The starting design was an antibody Fv that found no well-defined position on its target, a heterokaryon incompatibility protein from Colletotrichum. All structures and binding outcomes here were predicted by a model, and none was measured.

Target sequence: MEASYEYTSLPHSRATRLIRLYSDANKDAPLGCELREVSVDEPLPPYVALSYTWNGEEPSVKLKISASAGDDPAVTRILLITPNYAAALNVLRNSELVRQHELWVDAICINQACKDEKGAQVVMMATIYKEAEDVLIWLGSEWAPKT

Starting design: VH: EVQLQQSGPELVKPGASVKMSCKASGYTFTYYYMHWVKQKPGQGLEWIGYIKPKTGDTKYNEKFKGKATLTSDKSSSTAYMELSSLTSEDSAVYYCARGFPFRYWGQGTLVTVSA VL: DIVMTQSPATLSVTPGDRVSLSCRASQSVSFDVHWYRQKSHESPRLLIKYASILSSGIPSRFSGSGSGSDFTLSINSVEPEDVGVYYCQNTQNGTYTFGSGTKLEIK

In silico complex, binder last:
Amino acid sequence: MEASYEYTSLPHSRATRLIRLYSDANKDAPLGCELREVSVDEPLPPYVALSYTWNGEEPSVKLKISASAGDDPAVTRILLITPNYAAALNVLRNSELVRQHELWVDAICINQACKDEKGAQVVMMATIYKEAEDVLIWLGSEWAPKT
Amino acid sequence: EVQLQQSGPELVKPGASVKMSCKASGYTFTYYYMHWVKQKPGQGLEWIGYIKPKTGDTKYNEKFKGKATLTSDKSSSTAYMELSSLTSEDSAVYYCARGFPFRYWGQGTLVTVSA
Amino acid sequence: DIVMTQSPATLSVTPGDRVSLSCRASQSVSFDVHWYRQKSHESPRLLIKYASILSSGIPSRFSGSGSGSDFTLSINSVEPEDVGVYYCQNTQNGTYTFGSGTKLEIK
Repeated sequence: MEASYEYTSLPHSRATRLIRLYSDANKDAPLGCELREVSVDEPLPPYVALSYTWNGEEPSVKLKISASAGDDPAVTRILLITPNYAAALNVLRNSELVRQHELWVDAICINQACKDEKGAQVVMMATIYKEAEDVLIWLGSEWAPKT
Repeated sequence: EVQLQQSGPELVKPGASVKMSCKASGYTFTYYYMHWVKQKPGQGLEWIGYIKPKTGDTKYNEKFKGKATLTSDKSSSTAYMELSSLTSEDSAVYYCARGFPFRYWGQGTLVTVSA
Repeated sequence: DIVMTQSPATLSVTPGDRVSLSCRASQSVSFDVHWYRQKSHESPRLLIKYASILSSGIPSRFSGSGSGSDFTLSINSVEPEDVGVYYCQNTQNGTYTFGSGTKLEIK
């Protein structure tokens, strides 16, 4: 049974979310991740920020979000992402970079349907990128480091 | 400040085992993999493997499977490497290194295998 | 397994020279190449990550370039403290392969 992923409110304006993208040797397998809340005022796990130029696509590809403790394991939570973004994540999901880092991605880590959260997160973006181990840019068919 | 403090030099006989340590400080130990690297005198660097301190999971360079065993102790923020069935080819400096890429390195542990 | 070939094996220079160190992978490794310098009796130090990103605290005279199979570390104006052995490292597919090293010396 599938249901839309429902964001919980961030506890404060200096909190954000990180994802752990699941690997799968079958590149046609559905994308999946764990999504969790973190505070930039506390020690952070290593993460990489992903940069992507929006190109007008509509979200249409399913990203499975793992259940939190206490959730019904029979319900699969789904967040829709654009096809080009799905392609970008498919390239990364089996890399050593993703095996050893969490990810920050504005389209996933920010509740885009909440105007107040979105505004607060935009203010935070400089800090989020500064605290990242690295920033990678999706070039349409490959990732490259930001210079 | 991130620091990786390794145990002191070891002089051991062929056929024996040795266990060395890498104590981490200045960061959350379970957030980063711990890697181990071998360097024979006057030679280059050779990756041995890593351990995930959070889970205990390991990955080894095939060359070192059966030679090296990696463990860690979350409560003391310490990673360990044991080398077994020592030969003169195991005489080297052994480094621990945090994370990926390897920004932080321990000072190295010299192992000398001598009859 | 991927072999990382470094050239030259030894490079003797005068302070102020611009130098380039080469690293070639036996097959494509995308941008998963990192560079380290090891001074005598010291642990290696990360200089460049992901082919071109300068590690924190590394002087701007260091730069990296390349992708695929050919990679270069450049030192704009060599200083005496740059003496040491330089290693490239591939991390594609979790193999963590180091090159054989380039020794940088001052004449």

Binder residues are marked HC (heavy chain) or LC (light chain), and unmarked residues belong to the target. Numbering runs sequentially along each chain. Each round mutated the best design so far, called the template, and was compared with it.

Round 1 made HC G99Y in CDR-H3, and computed binding went down. Neither version had a reliable pose, so contacts could not explain the cost of replacing glycine with a large ring. The starting design remained the template.

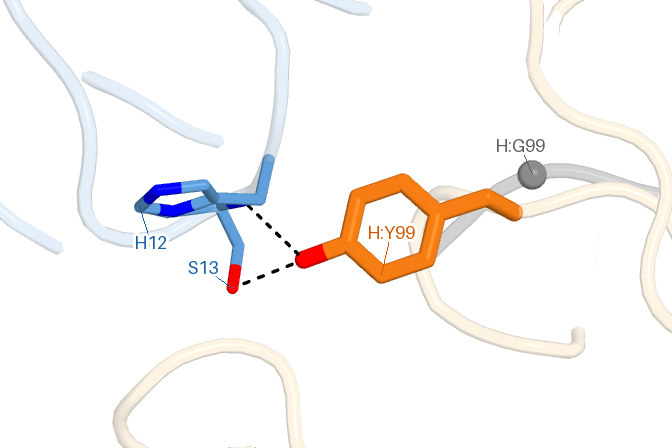
HC G99Y near His12 and Ser13, with the old binder laid onto the new pose, the old side chain gray, the new one orange and target residues blue. Each close-up shows one of several predicted models, with close polar atoms joined by dashes; a bond that most other predictions lack is treated as absent in the text.

Round 2 combined LC I53S in CDR-L2 with LC T91S in CDR-L3, and the predicted effect was negative. Two branched side chains shrank to serine, but the binder still had no settled position from which to read a cause. Both mutations were dropped.

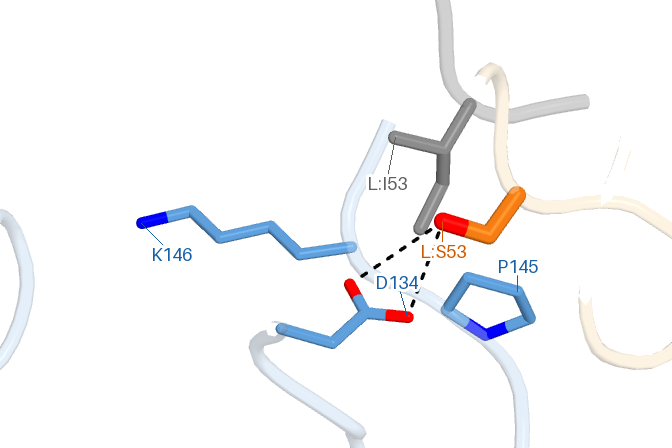
LC I53S with Asp134, Pro145 and Lys146.

In round 3, HC Y33V in CDR-H1 and LC N93L in CDR-L3 together scored below the template. An aromatic ring and an amide gave way to aliphatic groups. The pose stayed uncertain, leaving the decline unexplained, and neither was kept.

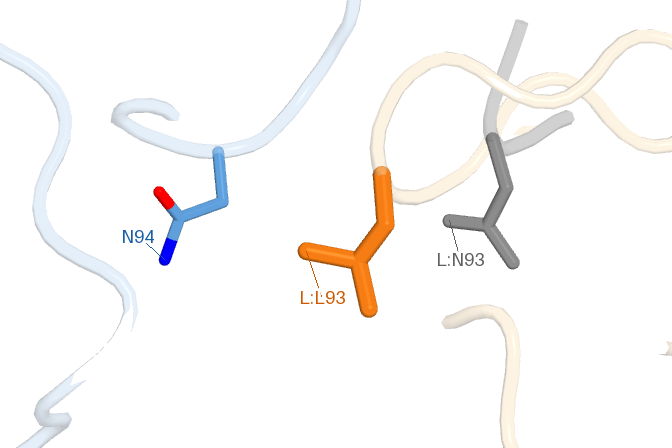
LC N93L beside the target's Asn94.

Round 4 paired HC Y32H in CDR-H1 with LC S52K in CDR-L2 and was predicted to be neutral. This variant did adopt a defined pose, with HC His32 against Pro46 and LC Lys52 against Pro145. Those proline contacts brought no net advantage, so the template stood.

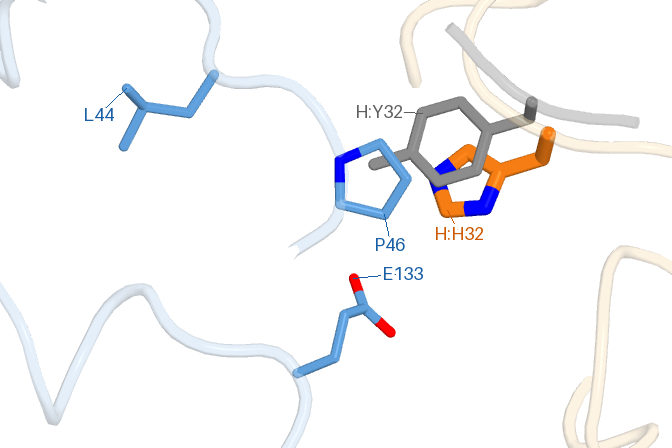
HC Y32H with Leu44, Pro46 and Glu133.

Round 5 introduced HC Y31D in CDR-H1 and HC F100L in CDR-H3, a combination predicted to be deleterious. It removed two aromatic rings and added a negative charge. With no dependable pose before or after, the loss could not be traced, and the pair was discarded.

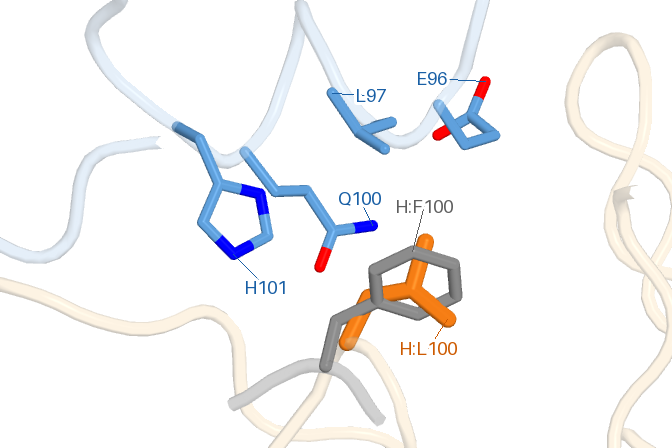
HC F100L with Glu96, Leu97, Gln100 and His101.

With LC Q92V in CDR-L3, in round 6, computed binding went up. The binder now had a defined pose, yet LC Val92 made no lasting contact with the target. The benefit was presumably indirect, perhaps because a beta-branched residue restricted the shape of the loop. This variant became the template.

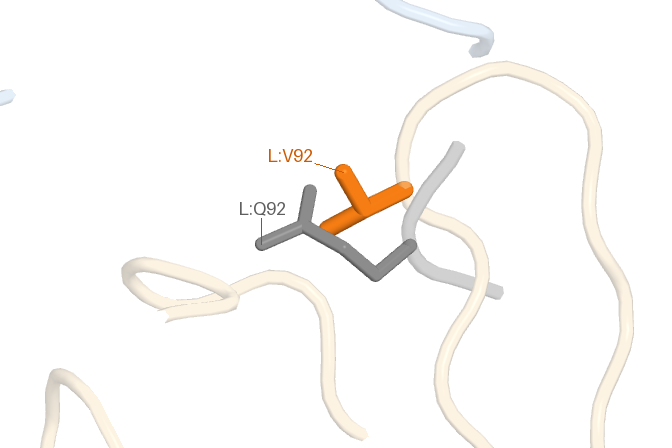
LC Q92V, with no target residue near enough to draw.

Round 7 tried HC F100L again, now with LC D32E in CDR-L1, and the predicted effect was positive. HC Phe100 had rested against Glu96, Leu97 and Gln100. The leucine gave up Leu97, kept the other two, and formed backbone hydrogen bonds with Gln100 and His101. LC Asp32 had lacked a steady partner, whereas glutamate, longer by a methylene, lay against Ser95 and hydrogen-bonded to the backbone of Glu96. The extra reach may have helped, although neither mutation was tested alone. Both were carried forward.

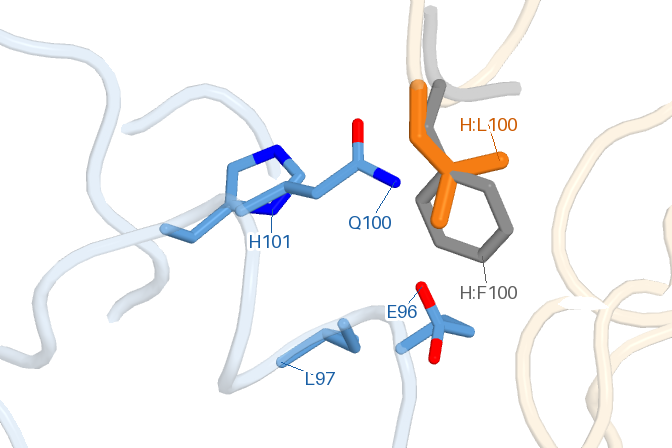
HC F100L among Glu96, Leu97, Gln100 and His101.

In round 8, HC Y33R with LC S52N scored above the template. HC Tyr33 had hydrogen-bonded to the backbone of Arg99 and leaned on Gln100. Arginine preserved the Gln100 contact and traded the hydrogen bond for a salt bridge with Glu96, matching a positive charge to an acidic spot on the helix. LC Ser52 had only grazed Pro145 and Thr147, while asparagine hydrogen-bonded to the backbone of Trp143.

The wider interface shifted too. Glu133 gained packing from HC Tyr32 and a salt bridge from HC Arg98, and LC Phe31 exchanged Leu136 for Val91. LC Tyr50 left Asp134, and LC Ile53 left Pro145. Both mutations entered the template.

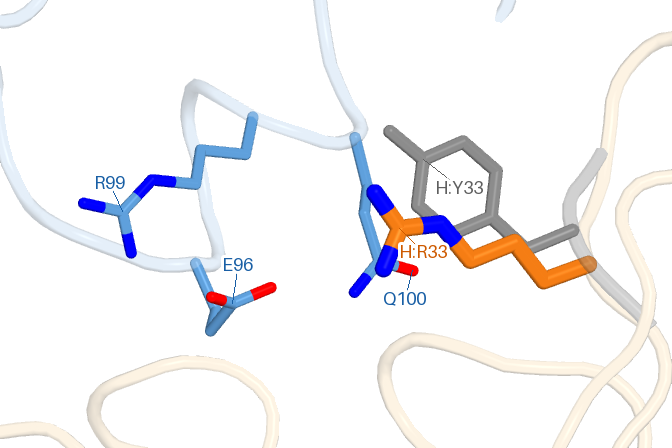
HC Y33R with Glu96, Arg99 and Gln100.

Round 9 made HC R98G in CDR-H3 and LC F31W in CDR-L1, and computed binding went down sharply. HC Arg98 had paired with Glu133, and LC Phe31 had nestled among Val91, Leu92, Ser95 and Trp143. The variant no longer had a reliable pose. Glycine removed the charge, and tryptophan may have been too large for that mostly hydrophobic patch, but their effects could not be separated. The template was retained.

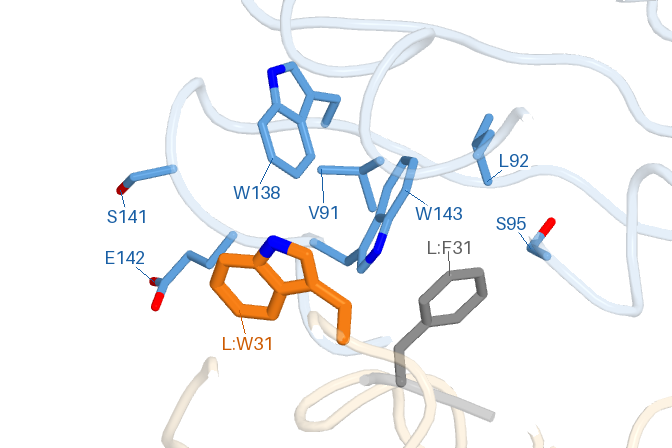
LC F31W with Val91, Leu92, Ser95, Trp138 and Trp143.

Round 10 combined the reversion HC R33Y with LC V33L in CDR-L1 and was predicted to be deleterious. Tyrosine still met Gln100 but could not replace the salt bridge to Glu96. Neither valine nor leucine at LC position 33 steadily touched the target. Elsewhere, LC Ile53 picked up Leu136 and Pro145, while HC Arg98 lost its bridge to Glu133, and LC Glu32 and LC Asn52 lost their hydrogen bonds to the backbones of Leu97 and Trp143, respectively. The added packing apparently did not repay the polar losses, and the pair was set aside.

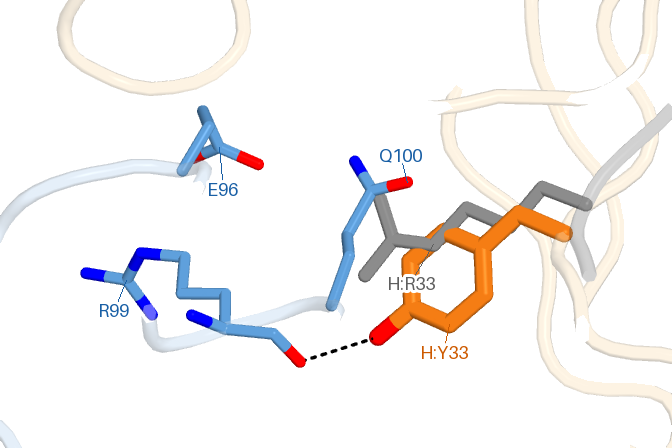
HC R33Y with Glu96, Arg99 and Gln100.

LC A51I in CDR-L2, in round 11, left computed binding about level. Neither side chain had a stable partner on the target. LC Phe31 gained contact with Leu97, while HC Leu100 lost its packing against Gln100 and its backbone hydrogen bond to His101. These changes may have offset each other, and the alanine stayed.

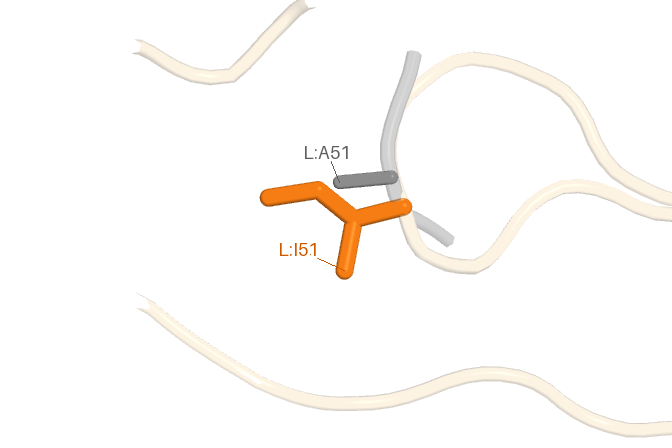
LC A51I, with no target residue within drawing range.

For round 12, LC Y50T and LC L54A were made in CDR-L2, and the predicted effect was strongly negative. LC Tyr50 had covered Leu97, whereas LC Leu54 had merely brushed Lys146. With both shortened, the pose became uncertain. Loss of the ring against leucine was a plausible cause, though LC Leu54 might also have supported the loop. Neither mutation was adopted.

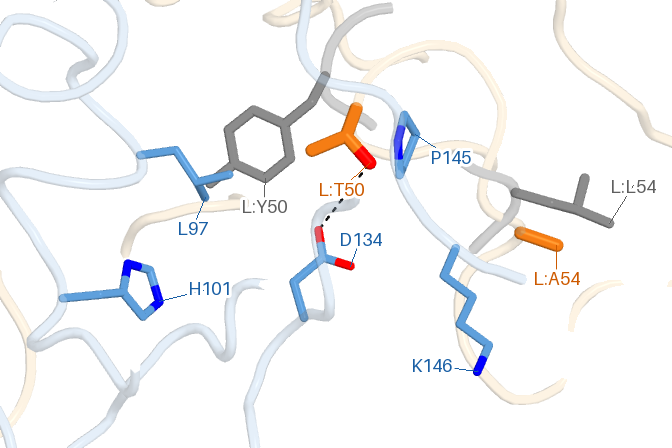
LC Y50T and LC L54A with Leu97, His101, Asp134, Pro145 and Lys146.

Round 13 tested HC R33Y alone, and it scored below the template. Again the Gln100 contact survived and the Glu96 salt bridge vanished. HC Tyr32 and HC Arg98 also let go of Glu133, and LC Phe31 of Val91, although LC Ile53 regained Pro145. This isolated the advantage of arginine over tyrosine and suggested that its charge pair helped position the rest of the binder. HC Arg33 was kept.

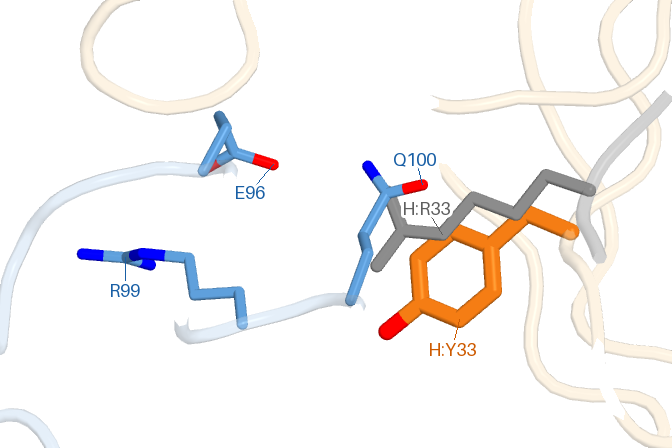
HC R33Y beside Glu96, Arg99 and Gln100.

In round 14, HC T28I in CDR-H1 was predicted to be beneficial. Threonine had scarcely reached Pro43, but isoleucine packed against it, with no contact changes elsewhere. A larger, nonpolar side chain probably suited the hydrocarbon ring of proline better. The mutation joined the template.

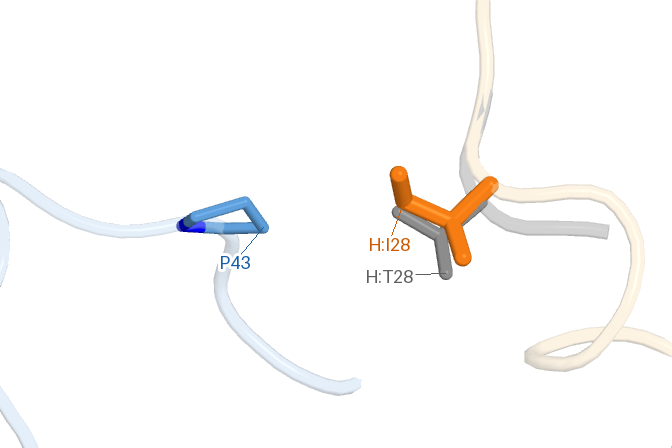
HC T28I beside Pro43.

Round 15 paired the reversion LC E32D with the framework mutation LC K49V, and computed binding went far down. LC Glu32 had lain against Ser95 and Glu96, hydrogen-bonding to the backbones of Glu96 and Leu97. LC Lys49 had packed against Asp134 and formed a salt bridge with it. The variant had no trustworthy pose. Aspartate may have fallen short of the backbone, and valine could not pair with an acid, so either might have been responsible. Both were rejected.

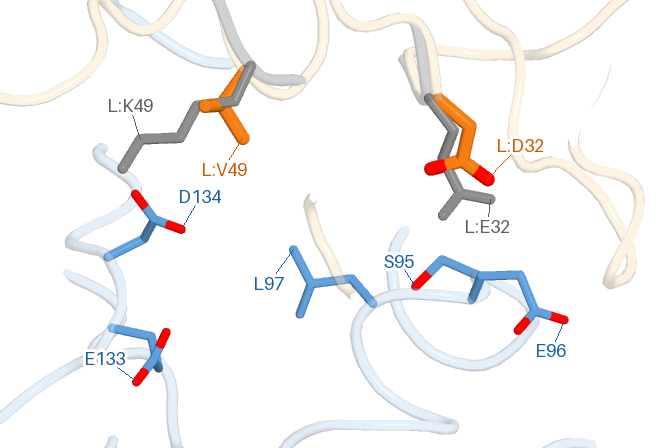
LC E32D and LC K49V with Ser95, Glu96, Leu97, Glu133 and Asp134, the variant laid onto the template's pose.

HC G99H, in round 16, was predicted to be strongly deleterious. Glycine had only skimmed Gln100, yet histidine cost the binder its defined pose. Since tyrosine had also fared worse here in round 1, CDR-H3 probably needed either the small size of glycine or its backbone freedom. The template was unchanged.

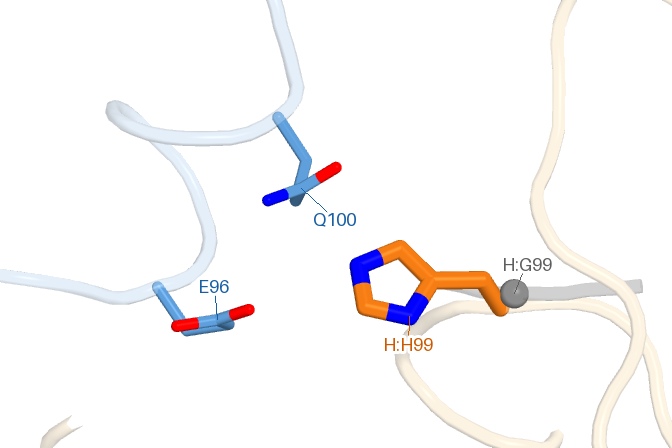
HC G99H with Glu96 and Gln100.

Round 17 combined HC Y31I with LC F31L and scored far below the template. HC Tyr31 had stretched along Leu44, Pro45 and Pro46, while LC Phe31 had occupied the patch formed by Val91, Leu92, Ser95 and Trp143. With aliphatic replacements, the binder could not be placed with confidence. Hydrophobicity alone seemed insufficient at one or both sites, where a flat ring may have offered a better fit. Both aromatics were retained.

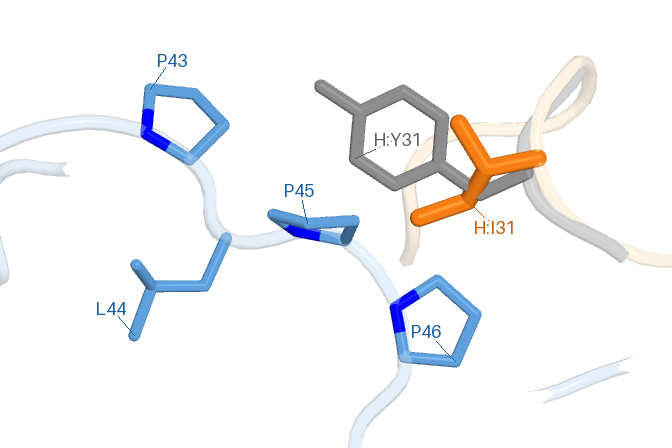
HC Y31I with Pro43, Leu44, Pro45 and Pro46, the variant laid onto the template's pose.

The best design was the template from round 14, carrying HC T28I, Y33R and F100L together with LC D32E, S52N and Q92V. Its computed binding was far above that of the start, and its interface was predicted with moderate confidence.

Final design: VH: EVQLQQSGPELVKPGASVKMSCKASGYIFTYYRMHWVKQKPGQGLEWIGYIKPKTGDTKYNEKFKGKATLTSDKSSSTAYMELSSLTSEDSAVYYCARGLPFRYWGQGTLVTVSA VL: DIVMTQSPATLSVTPGDRVSLSCRASQSVSFEVHWYRQKSHESPRLLIKYANILSSGIPSRFSGSGSGSDFTLSINSVEPEDVGVYYCQNTVNGTYTFGSGTKLEIK

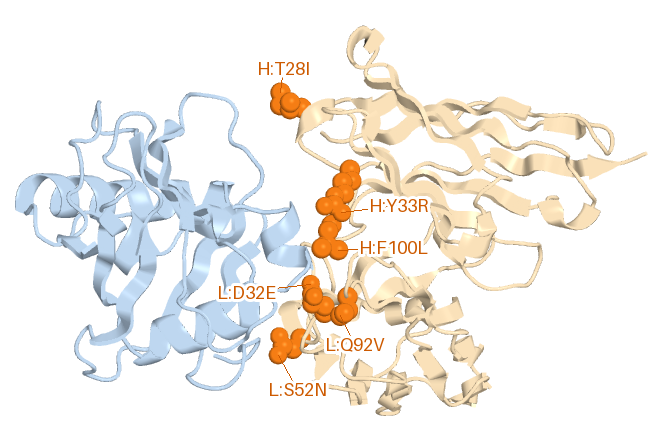
The final complex, with the target pale blue, the binder pale orange and side chains that differ from the start shown as orange spheres.

The predictions favored a binder centered on the largely helical stretch from Val91 to Gln100, with positive charges facing the target's acids: HC Arg33 at Glu96, HC Arg98 at Glu133 and LC Lys49 at Asp134. Of these, only HC Arg33 was tested alone. Nonpolar surfaces were best met by HC Ile28 at Pro43 and, judging from paired mutations, by aromatic rings: HC Tyr31 along Leu44 to Pro46, LC Phe31 between the helix and Trp143, and LC Tyr50 on Leu97. Hydrogen bonds involving backbone atoms, from LC Glu32, LC Asn52 and HC Leu100, accompanied the gains, while LC Val92 helped without steady contact. The predictions argued against bulk at HC Gly99 and against combinations that removed the positive charges, replaced those rings or shortened LC Glu32.